# Substitutions in a minibinder against a cyanobacterial STAS domain-containing protein

Target, a STAS domain-containing protein from Cyanophyceae: MTPSYIFEPTSGILSTNDAPDLLYWVSSSLDSGANFLLVDLAQITRIDSSGLGTLMIACNRVRRAGGTLALCSLNSQTQMQIERAGLLEKFDIYTDRREFESFISGDDDLNRYAF

Starting minibinder, 94 residues: SNEARNRAIREQQIRILRELLELVEDLLAGIKDDGYEEIRDLRRKYRKYRDFYNREKDGDDTSKENRQRLADAIEQLADAFGKVLILLGELAQQ

This is the structural model for those sequences.
């Protein structure tokens, strides 16, 4: 079960093919008042260069709305790909959903619609 | 209706392309070195897809063929952008 503030792509390789669903989810979540959004990469084994571009569009859209886009469940390859691109500082990185949810539930102001 | 859905898809694609062009423009503004093919390729694609965006933003072509052209533009620009991000990250680690 995936809460509305979490997006979990199932494509295996994150690319521009994910952009329509990802960006619709971003906009819908921001419209609902969420400020802290999470992309759960548990089913993603690799991010290609177009996927990095897609993530940056999502990140920028969330940042412009005053929020933060987090990532979790990176494997060694996806973490290396984000690190190599110099993008680790653009995202909050969590081990998994549970860690993210623990963080946001510790501050009532982080996400009004987290539940 | 199918027409309304196709128009919504087109509007989303145009918004994505615009946002990507803005990100690319900001990145390129900070780069003066044309010694890397990745950067030259991104500048070329930026100009190409900026011109395409300018033609599309005021249009109304919701055909499957044009939706594919918009999707291809987004993919090509995002790919080139991601390659420059990787390049710059690698150069910063030297």

The site is helical. It includes the target's Thr16 to Ser27 stretch, a run from Ser49 to Arg64, and a patch around Arg84 and Leu87. Hydrophobic side chains such as Met56 and Ile57 lie between small polar residues and the positive charges of Arg61 and Arg64. The starting binder meets this surface with helices 2 and 4.

All structures and binding effects here are computed estimates that still need testing in the lab. Each variant is compared with the reference, meaning the best design so far.

## Leu23Arg + Glu90Met + Gln93Lys

This combination is predicted to destabilize the complex severely. In the reference, binder Leu23 rests against target Ile57 and Asn60, Glu90 forms a salt bridge with target Arg84, and Gln93 only grazes the target. The variant cannot be placed reliably. Putting charge on a hydrophobic patch and removing an ion pair are both plausible costs.

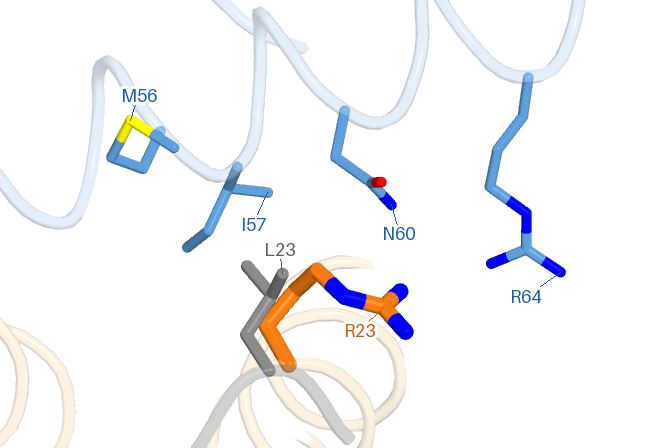
Binder Leu23Arg near target Met56, Ile57, Asn60 and Arg64, with the old side chain gray, the new one orange and target residues blue. In every panel, a dashed line is a polar contact in that particular model; some don't hold up in repeat predictions, and the text doesn't count them.

## Leu20Met + Phe81Asn + Gln93Glu

By the model, this variant is much less likely to bind. Binder Leu20 originally lies against target Ile57 and Phe81 covers target Gly53 and Met56, while Gln93 is peripheral. No dependable pose emerges. A polar asparagine may suit that nonpolar surface poorly, but its effect is not isolated.

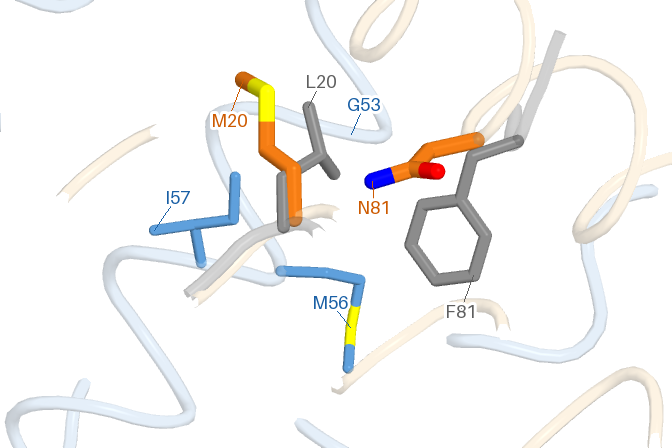
Binder Phe81Asn and Leu20Met beside target Gly53, Met56 and Ile57.

## Gln12Phe

Gln12Phe is predicted to destabilize the complex strongly. On binder helix 2, the glutamine brushes target Pro20, Leu23 and Tyr24, whereas the phenylalanine makes fuller contact with the latter two. That looks like sensible hydrophobic chemistry, so the contacts do not explain the loss.

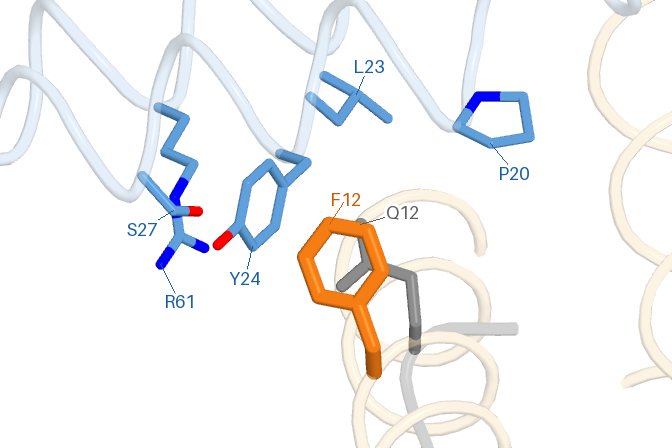
Binder Gln12Phe with target Pro20, Leu23, Tyr24, Ser27 and Arg61.

## Glu19Tyr + Leu23Ser + Gly89Arg

These substitutions make binding far less likely, by the model, and leave the pose uncertain. The binder gives up the acid that pairs with target Arg61 and the leucine against target Ile57. It also gains a bulky cation at position 89, close to target Arg84. Any of these could contribute.

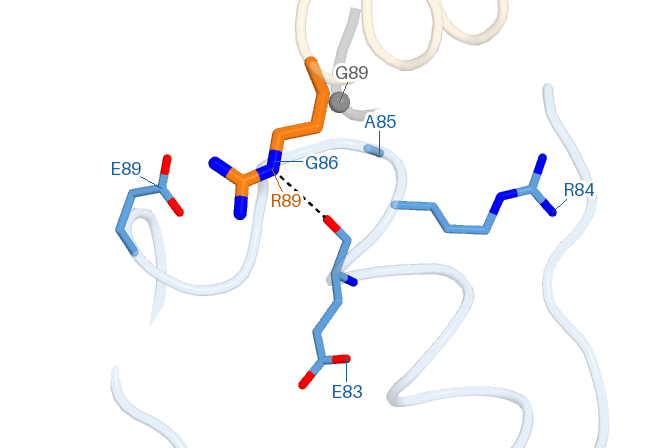
Binder Gly89Arg near target Glu83, Arg84, Ala85 and Gly86.

## Gln12Glu

With Gln12Glu, the binder is less likely to bind, by the model. The glutamate trades light contact around target Leu23 and Tyr24 for a salt bridge with target Arg61. Binder Glu19 already pairs with that arginine in the reference, so another acid may add little, though the contacts give no clear cause for the decline.

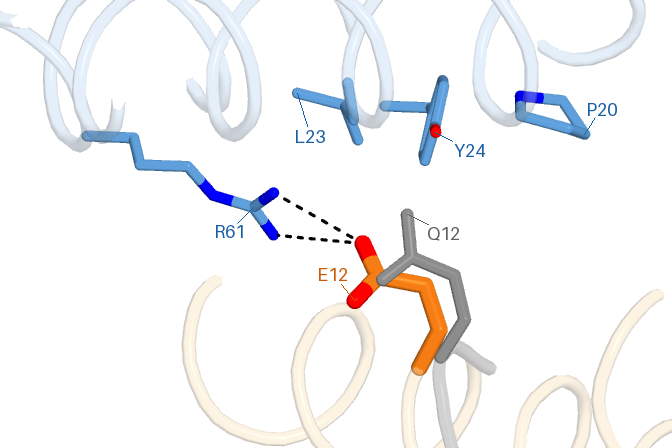
Binder Gln12Glu among target Pro20, Leu23, Tyr24 and Arg61.

## Glu22Gln

A large destabilization is predicted for Glu22Gln. Binder Glu22 forms a salt bridge with target Arg64, and the similarly sized but neutral glutamine holds no lasting contact. Charge appears to matter in this setting, perhaps because the binder's own Arg18 is one helical turn away and would repel Arg64.

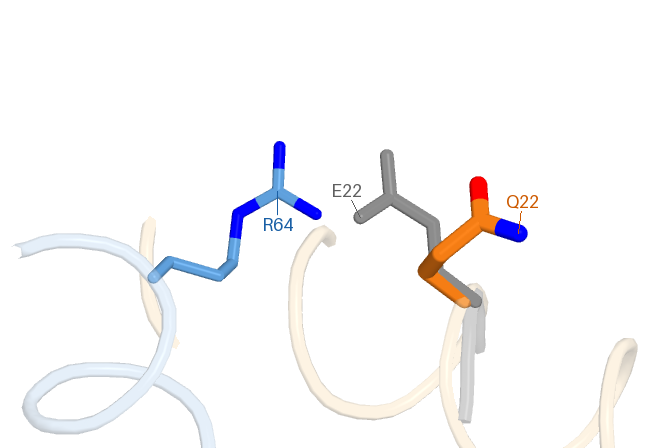
Binder Glu22Gln and target Arg64.

## Gly89Pro

Gly89Pro leaves the binder much less likely to bind, by the model. The glycine skims target Arg84, Ala85 and Gly86, while the proline presses against Arg84. Proline lacks the backbone NH needed for helical hydrogen bonding, so strain in binder helix 4 or crowding may outweigh the added contact.

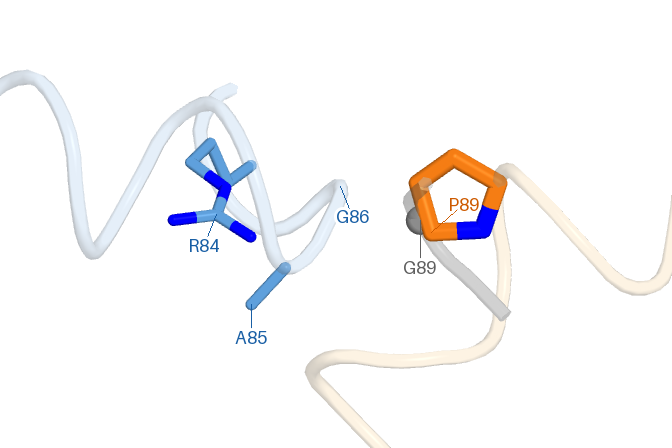
Binder Gly89Pro next to target Arg84, Ala85 and Gly86.

## Glu75Gln + Asp79Met + Gly89Ser

The predicted effect of this set is a sharp destabilization. Binder Ser89 gains a hydrogen bond to the backbone of target Arg84 and touches Ala85. However, position 75 loosens its contact with target Thr16, and Met79 loses the aspartate's hydrogen bond to target Ser49 and most of its contact with Ser50. Those losses, or crowding at 89, could be responsible.

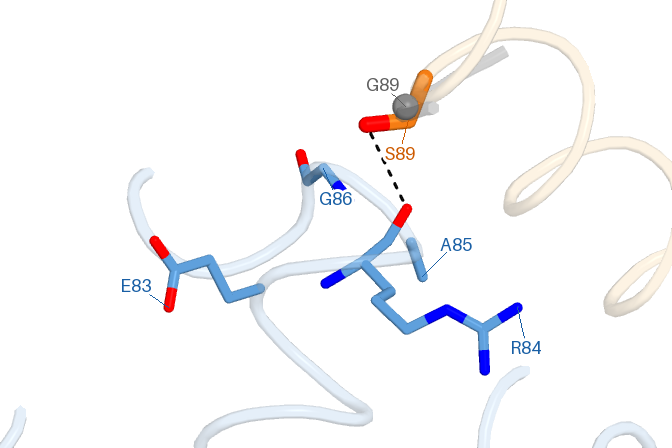
Binder Gly89Ser alongside target Glu83, Arg84, Ala85 and Gly86.

## Asn6Arg + Gln12Phe + Ile16Thr

Together, these substitutions are predicted to stabilize the complex, and the variant becomes the reference. Binder Phe12 settles against target Pro20 and Leu23. Position 16 shifts from target Leu23 to Ile57, and its new hydroxyl allows a hydrogen bond to target Arg61. Position 6 stays clear of the target.

Since Gln12Phe fares badly alone, context matters. The smaller threonine may make room for the ring, although a contribution from Arg6 cannot be excluded.

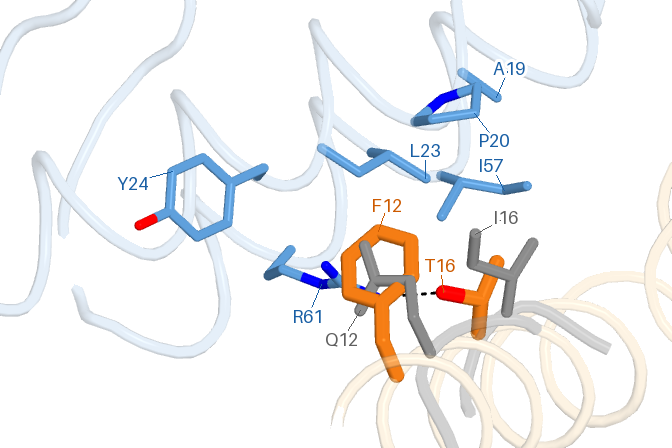
Binder Gln12Phe and Ile16Thr with target Pro20, Leu23, Tyr24, Ile57 and Arg61.

## Ala8Trp

Ala8Trp makes the design more likely to bind, by the model, and is carried forward. In the loop before binder helix 2, the alanine has no persistent contact, but the tryptophan reaches target Tyr24. Its broad ring probably extends the hydrophobic interface beside binder Phe12.

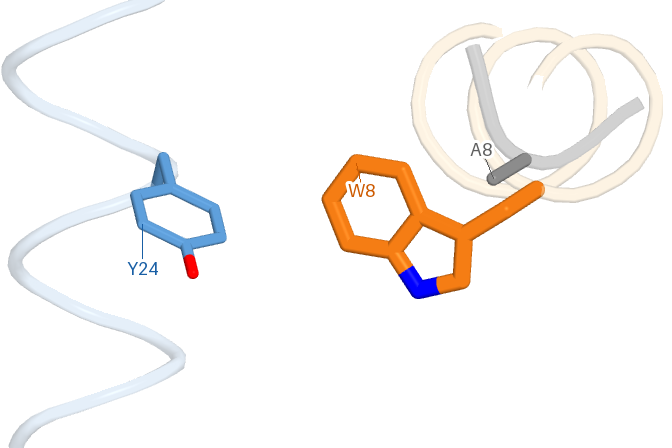
Binder Ala8Trp beside target Tyr24.

## Arg15Trp + Glu19Asp + Leu85Phe

This trio is predicted to destabilize the complex. Binder Trp15 keeps contact with target Arg61 without the charge repulsion, Asp19 pairs with target Arg61 and Arg64, and Phe85 still meets target Leu87. Binder Asp79 gains a hydrogen bond to the backbone of target Ser50, while Phe81 leaves target Gly53. The larger rings may disturb the fit, but these mostly favorable contacts offer no firm explanation.

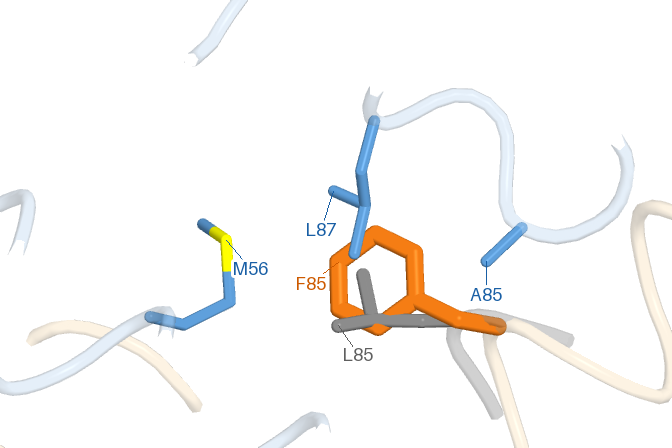
Binder Leu85Phe near target Met56, Ala85 and Leu87.

## Ile9Thr

The model rates Ile9Thr as more likely to bind, so it joins the reference. Neither side chain at this binder loop position engages the target, but the neighbors rearrange. Binder Trp8 moves from target Tyr24 to Ala19 and Pro20, and binder Arg7 takes over at Tyr24. The benefit is probably indirect, through how the loop sits.

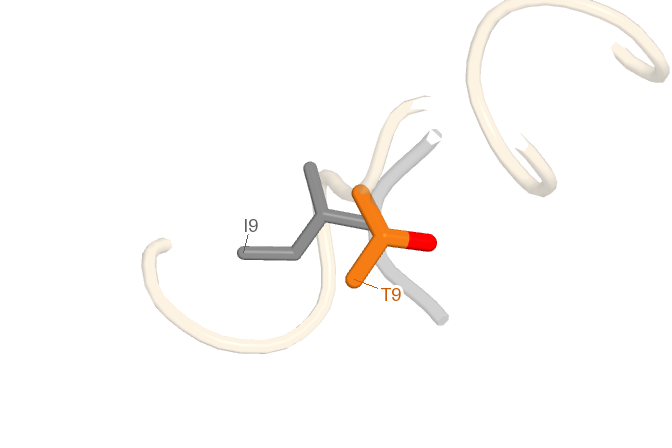
Binder Ile9Thr, with no target residue near enough to show.

## Leu85Ile

Predicted stability is essentially unchanged by Leu85Ile, and the reference stands. Both isomers contact target Leu87. Binder Asp79 and Gln93 gain hydrogen bonds to the target backbone at Ser50 and Arg84, respectively, while binder Leu23 loses target Met56 and Phe81 loses target Gly53. These shifts may cancel out.

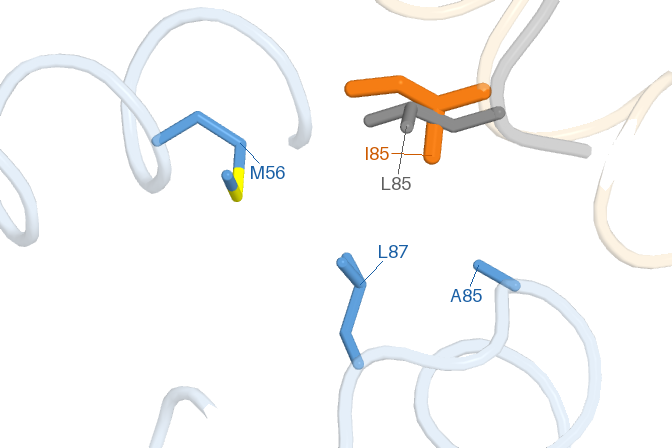
Binder Leu85Ile with target Met56, Ala85 and Leu87.

## Arg18Leu + Glu22Ala + Glu75Asn

By the model, this variant is about as likely to bind as the reference, and it is not kept. Binder Ala22 loses the salt bridge to target Arg64, but Leu18 removes a positive charge near that same arginine. Asn75 keeps contact with target Thr16 and adds a hydrogen bond.

Unlike with Glu22Gln, losing the acid is tolerated here. Relieved repulsion, the new hydrogen bond or the substitutions adopted since then could compensate.

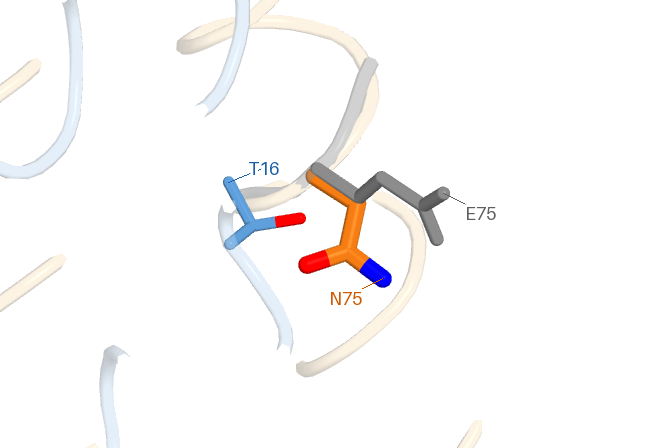
Binder Glu75Asn next to target Thr16.

## Leu23Ile

Leu23Ile has little predicted effect on stability, so leucine stays. The binder's isoleucine retains target Ile57 and Asn60 but no longer reaches Met56. A nonpolar side chain of this size seems sufficient despite the different branching.

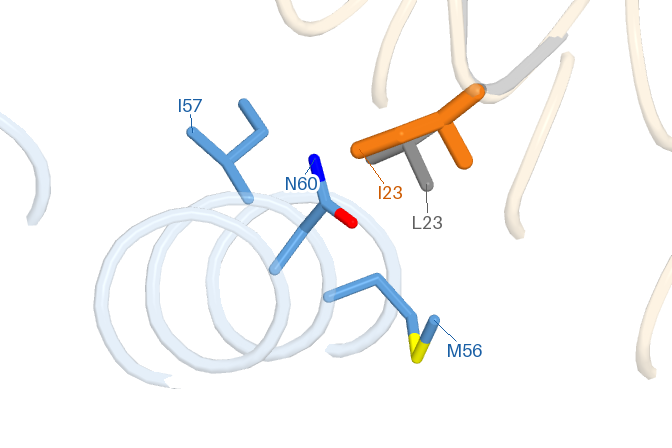
Binder Leu23Ile beside target Met56, Ile57 and Asn60.

## Phe12Val + Glu19Gln + Asp79Glu

Binding becomes far less likely with these substitutions, by the model, and no trustworthy pose remains. In the reference, binder Phe12 spans target Leu23, Tyr24, Ser27 and Arg61, a reach valine is unlikely to match. Gln19 cannot form the salt bridge to Arg61, and Glu79 lengthens the side chain that hydrogen-bonds to target Ser49. Their individual effects cannot be separated.

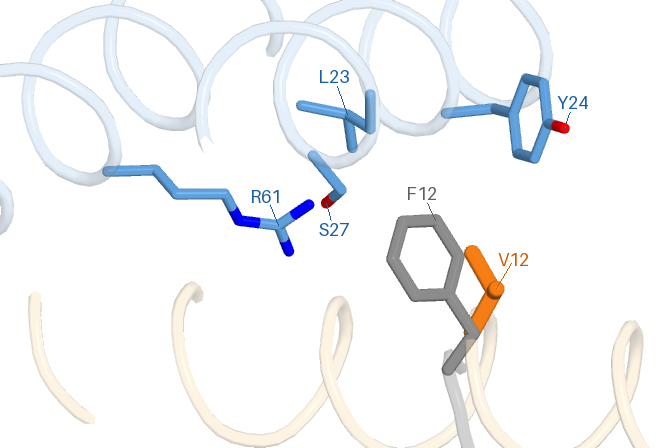
Binder Phe12Val among target Leu23, Tyr24, Ser27 and Arg61.

## Ser1Asn + Thr9Ile + Gln76Glu

This set is predicted to destabilize the complex greatly. Binder Asn1 loses the serine's hydrogen bond to target Asp21, while positions 9 and 76 remain off the interface. With isoleucine restored, binder Trp8 returns from target Ala19 and Pro20 to Tyr24, and Arg7 loses its contact there. This reversal supports a role for Thr9 in arranging the loop, though the other substitutions may add to the cost.

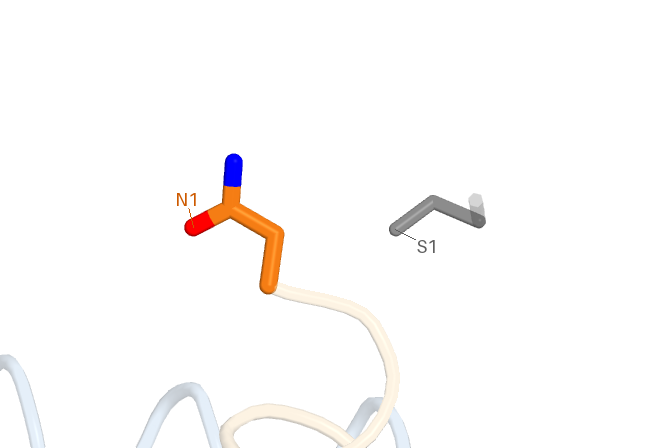
Binder Ser1Asn, with the old binder overlaid on the new pose and no target residue near enough to show.

## Phe81Val

Phe81Val leaves the modelled likelihood of binding about the same and is not adopted. The binder's ring covers target Gly53 and Met56, whereas valine just grazes Gly53. Binder Leu23 also loses target Ile57 and Asn60. The contacts do not explain this tolerance, but the ring appears dispensable in this background.

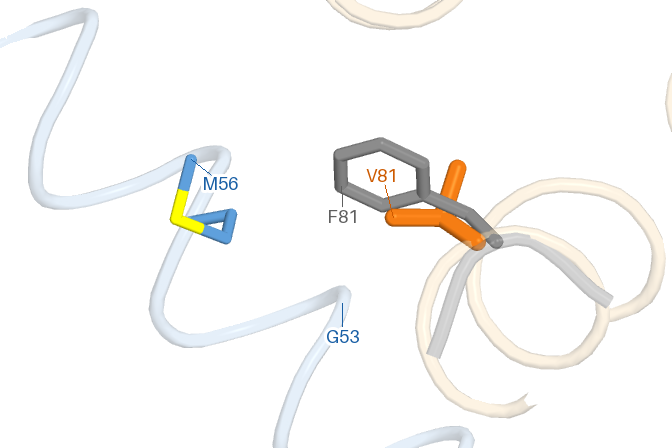
Binder Phe81Val near target Gly53 and Met56.

## Asp79Gln

No appreciable change in stability is predicted for Asp79Gln, and the reference is retained. Binder Gln79 still rests against target Ser50 and hydrogen-bonds to Ser49, now through a backbone atom. This suggests that the polar contact can do without a negative charge.

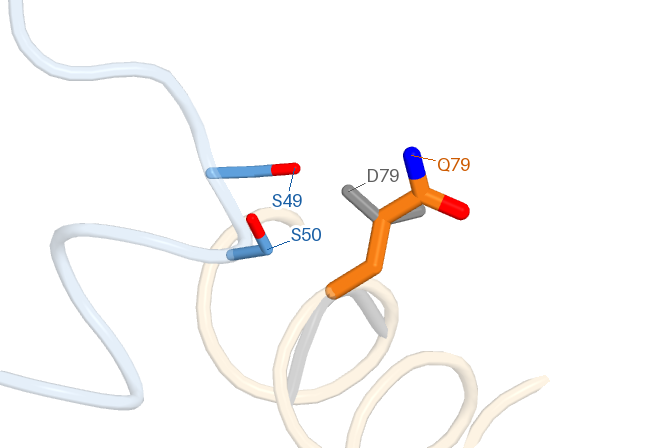
Binder Asp79Gln with target Ser49 and Ser50.

## The resulting design and what the target favors

The best design carries Asn6Arg + Ala8Trp + Ile9Thr + Gln12Phe + Ile16Thr. By the model, it is far more likely to bind than the starting binder, and its predicted interface is confident.

Final sequence: SNEARRRWTREFQIRTLRELLELVEDLLAGIKDDGYEEIRDLRRKYRKYRDFYNREKDGDDTSKENRQRLADAIEQLADAFGKVLILLGELAQQ

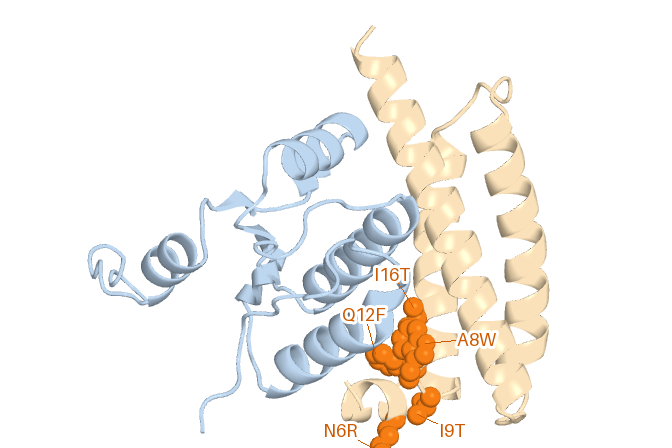
The final complex, with the target pale blue, the binder pale orange and side chains that differ from the start as orange spheres.

The predictions favor aromatic cover over the target's Ala19 to Ser27 surface, supplied by binder Trp8 and Phe12. Phe12 helps only as part of a set with Thr16 and Arg6, and Thr9 appears to position the loop. Binder Ser1 and Arg7 add hydrogen bonds to target Asp21 and Tyr24.

In the center, the favored design places nonpolar side chains at binder positions 20, 23 and 81 against target Gly53, Met56 and Ile57, with Leu85 and Ile86 meeting target Leu87 and Leu52. Ile23, Val81 and Ile85 are each tolerated. Around this core, the predictions favor an acid at binder 19 and a hydroxyl at 16 for target Arg61, an acid at 22 for target Arg64 at least while Arg18 is present, and a polar residue at 79 for target Ser49.

The modelled outcomes argue against proline at binder 89, glutamate at 12, and adding Phe12 alone. Polar or charged residues at 23 and 81, and other replacements for Gly89, also look risky, though they appear only in combinations. An extra contact is not enough to justify a substitution, since several variants gain one and are still predicted to destabilize the complex.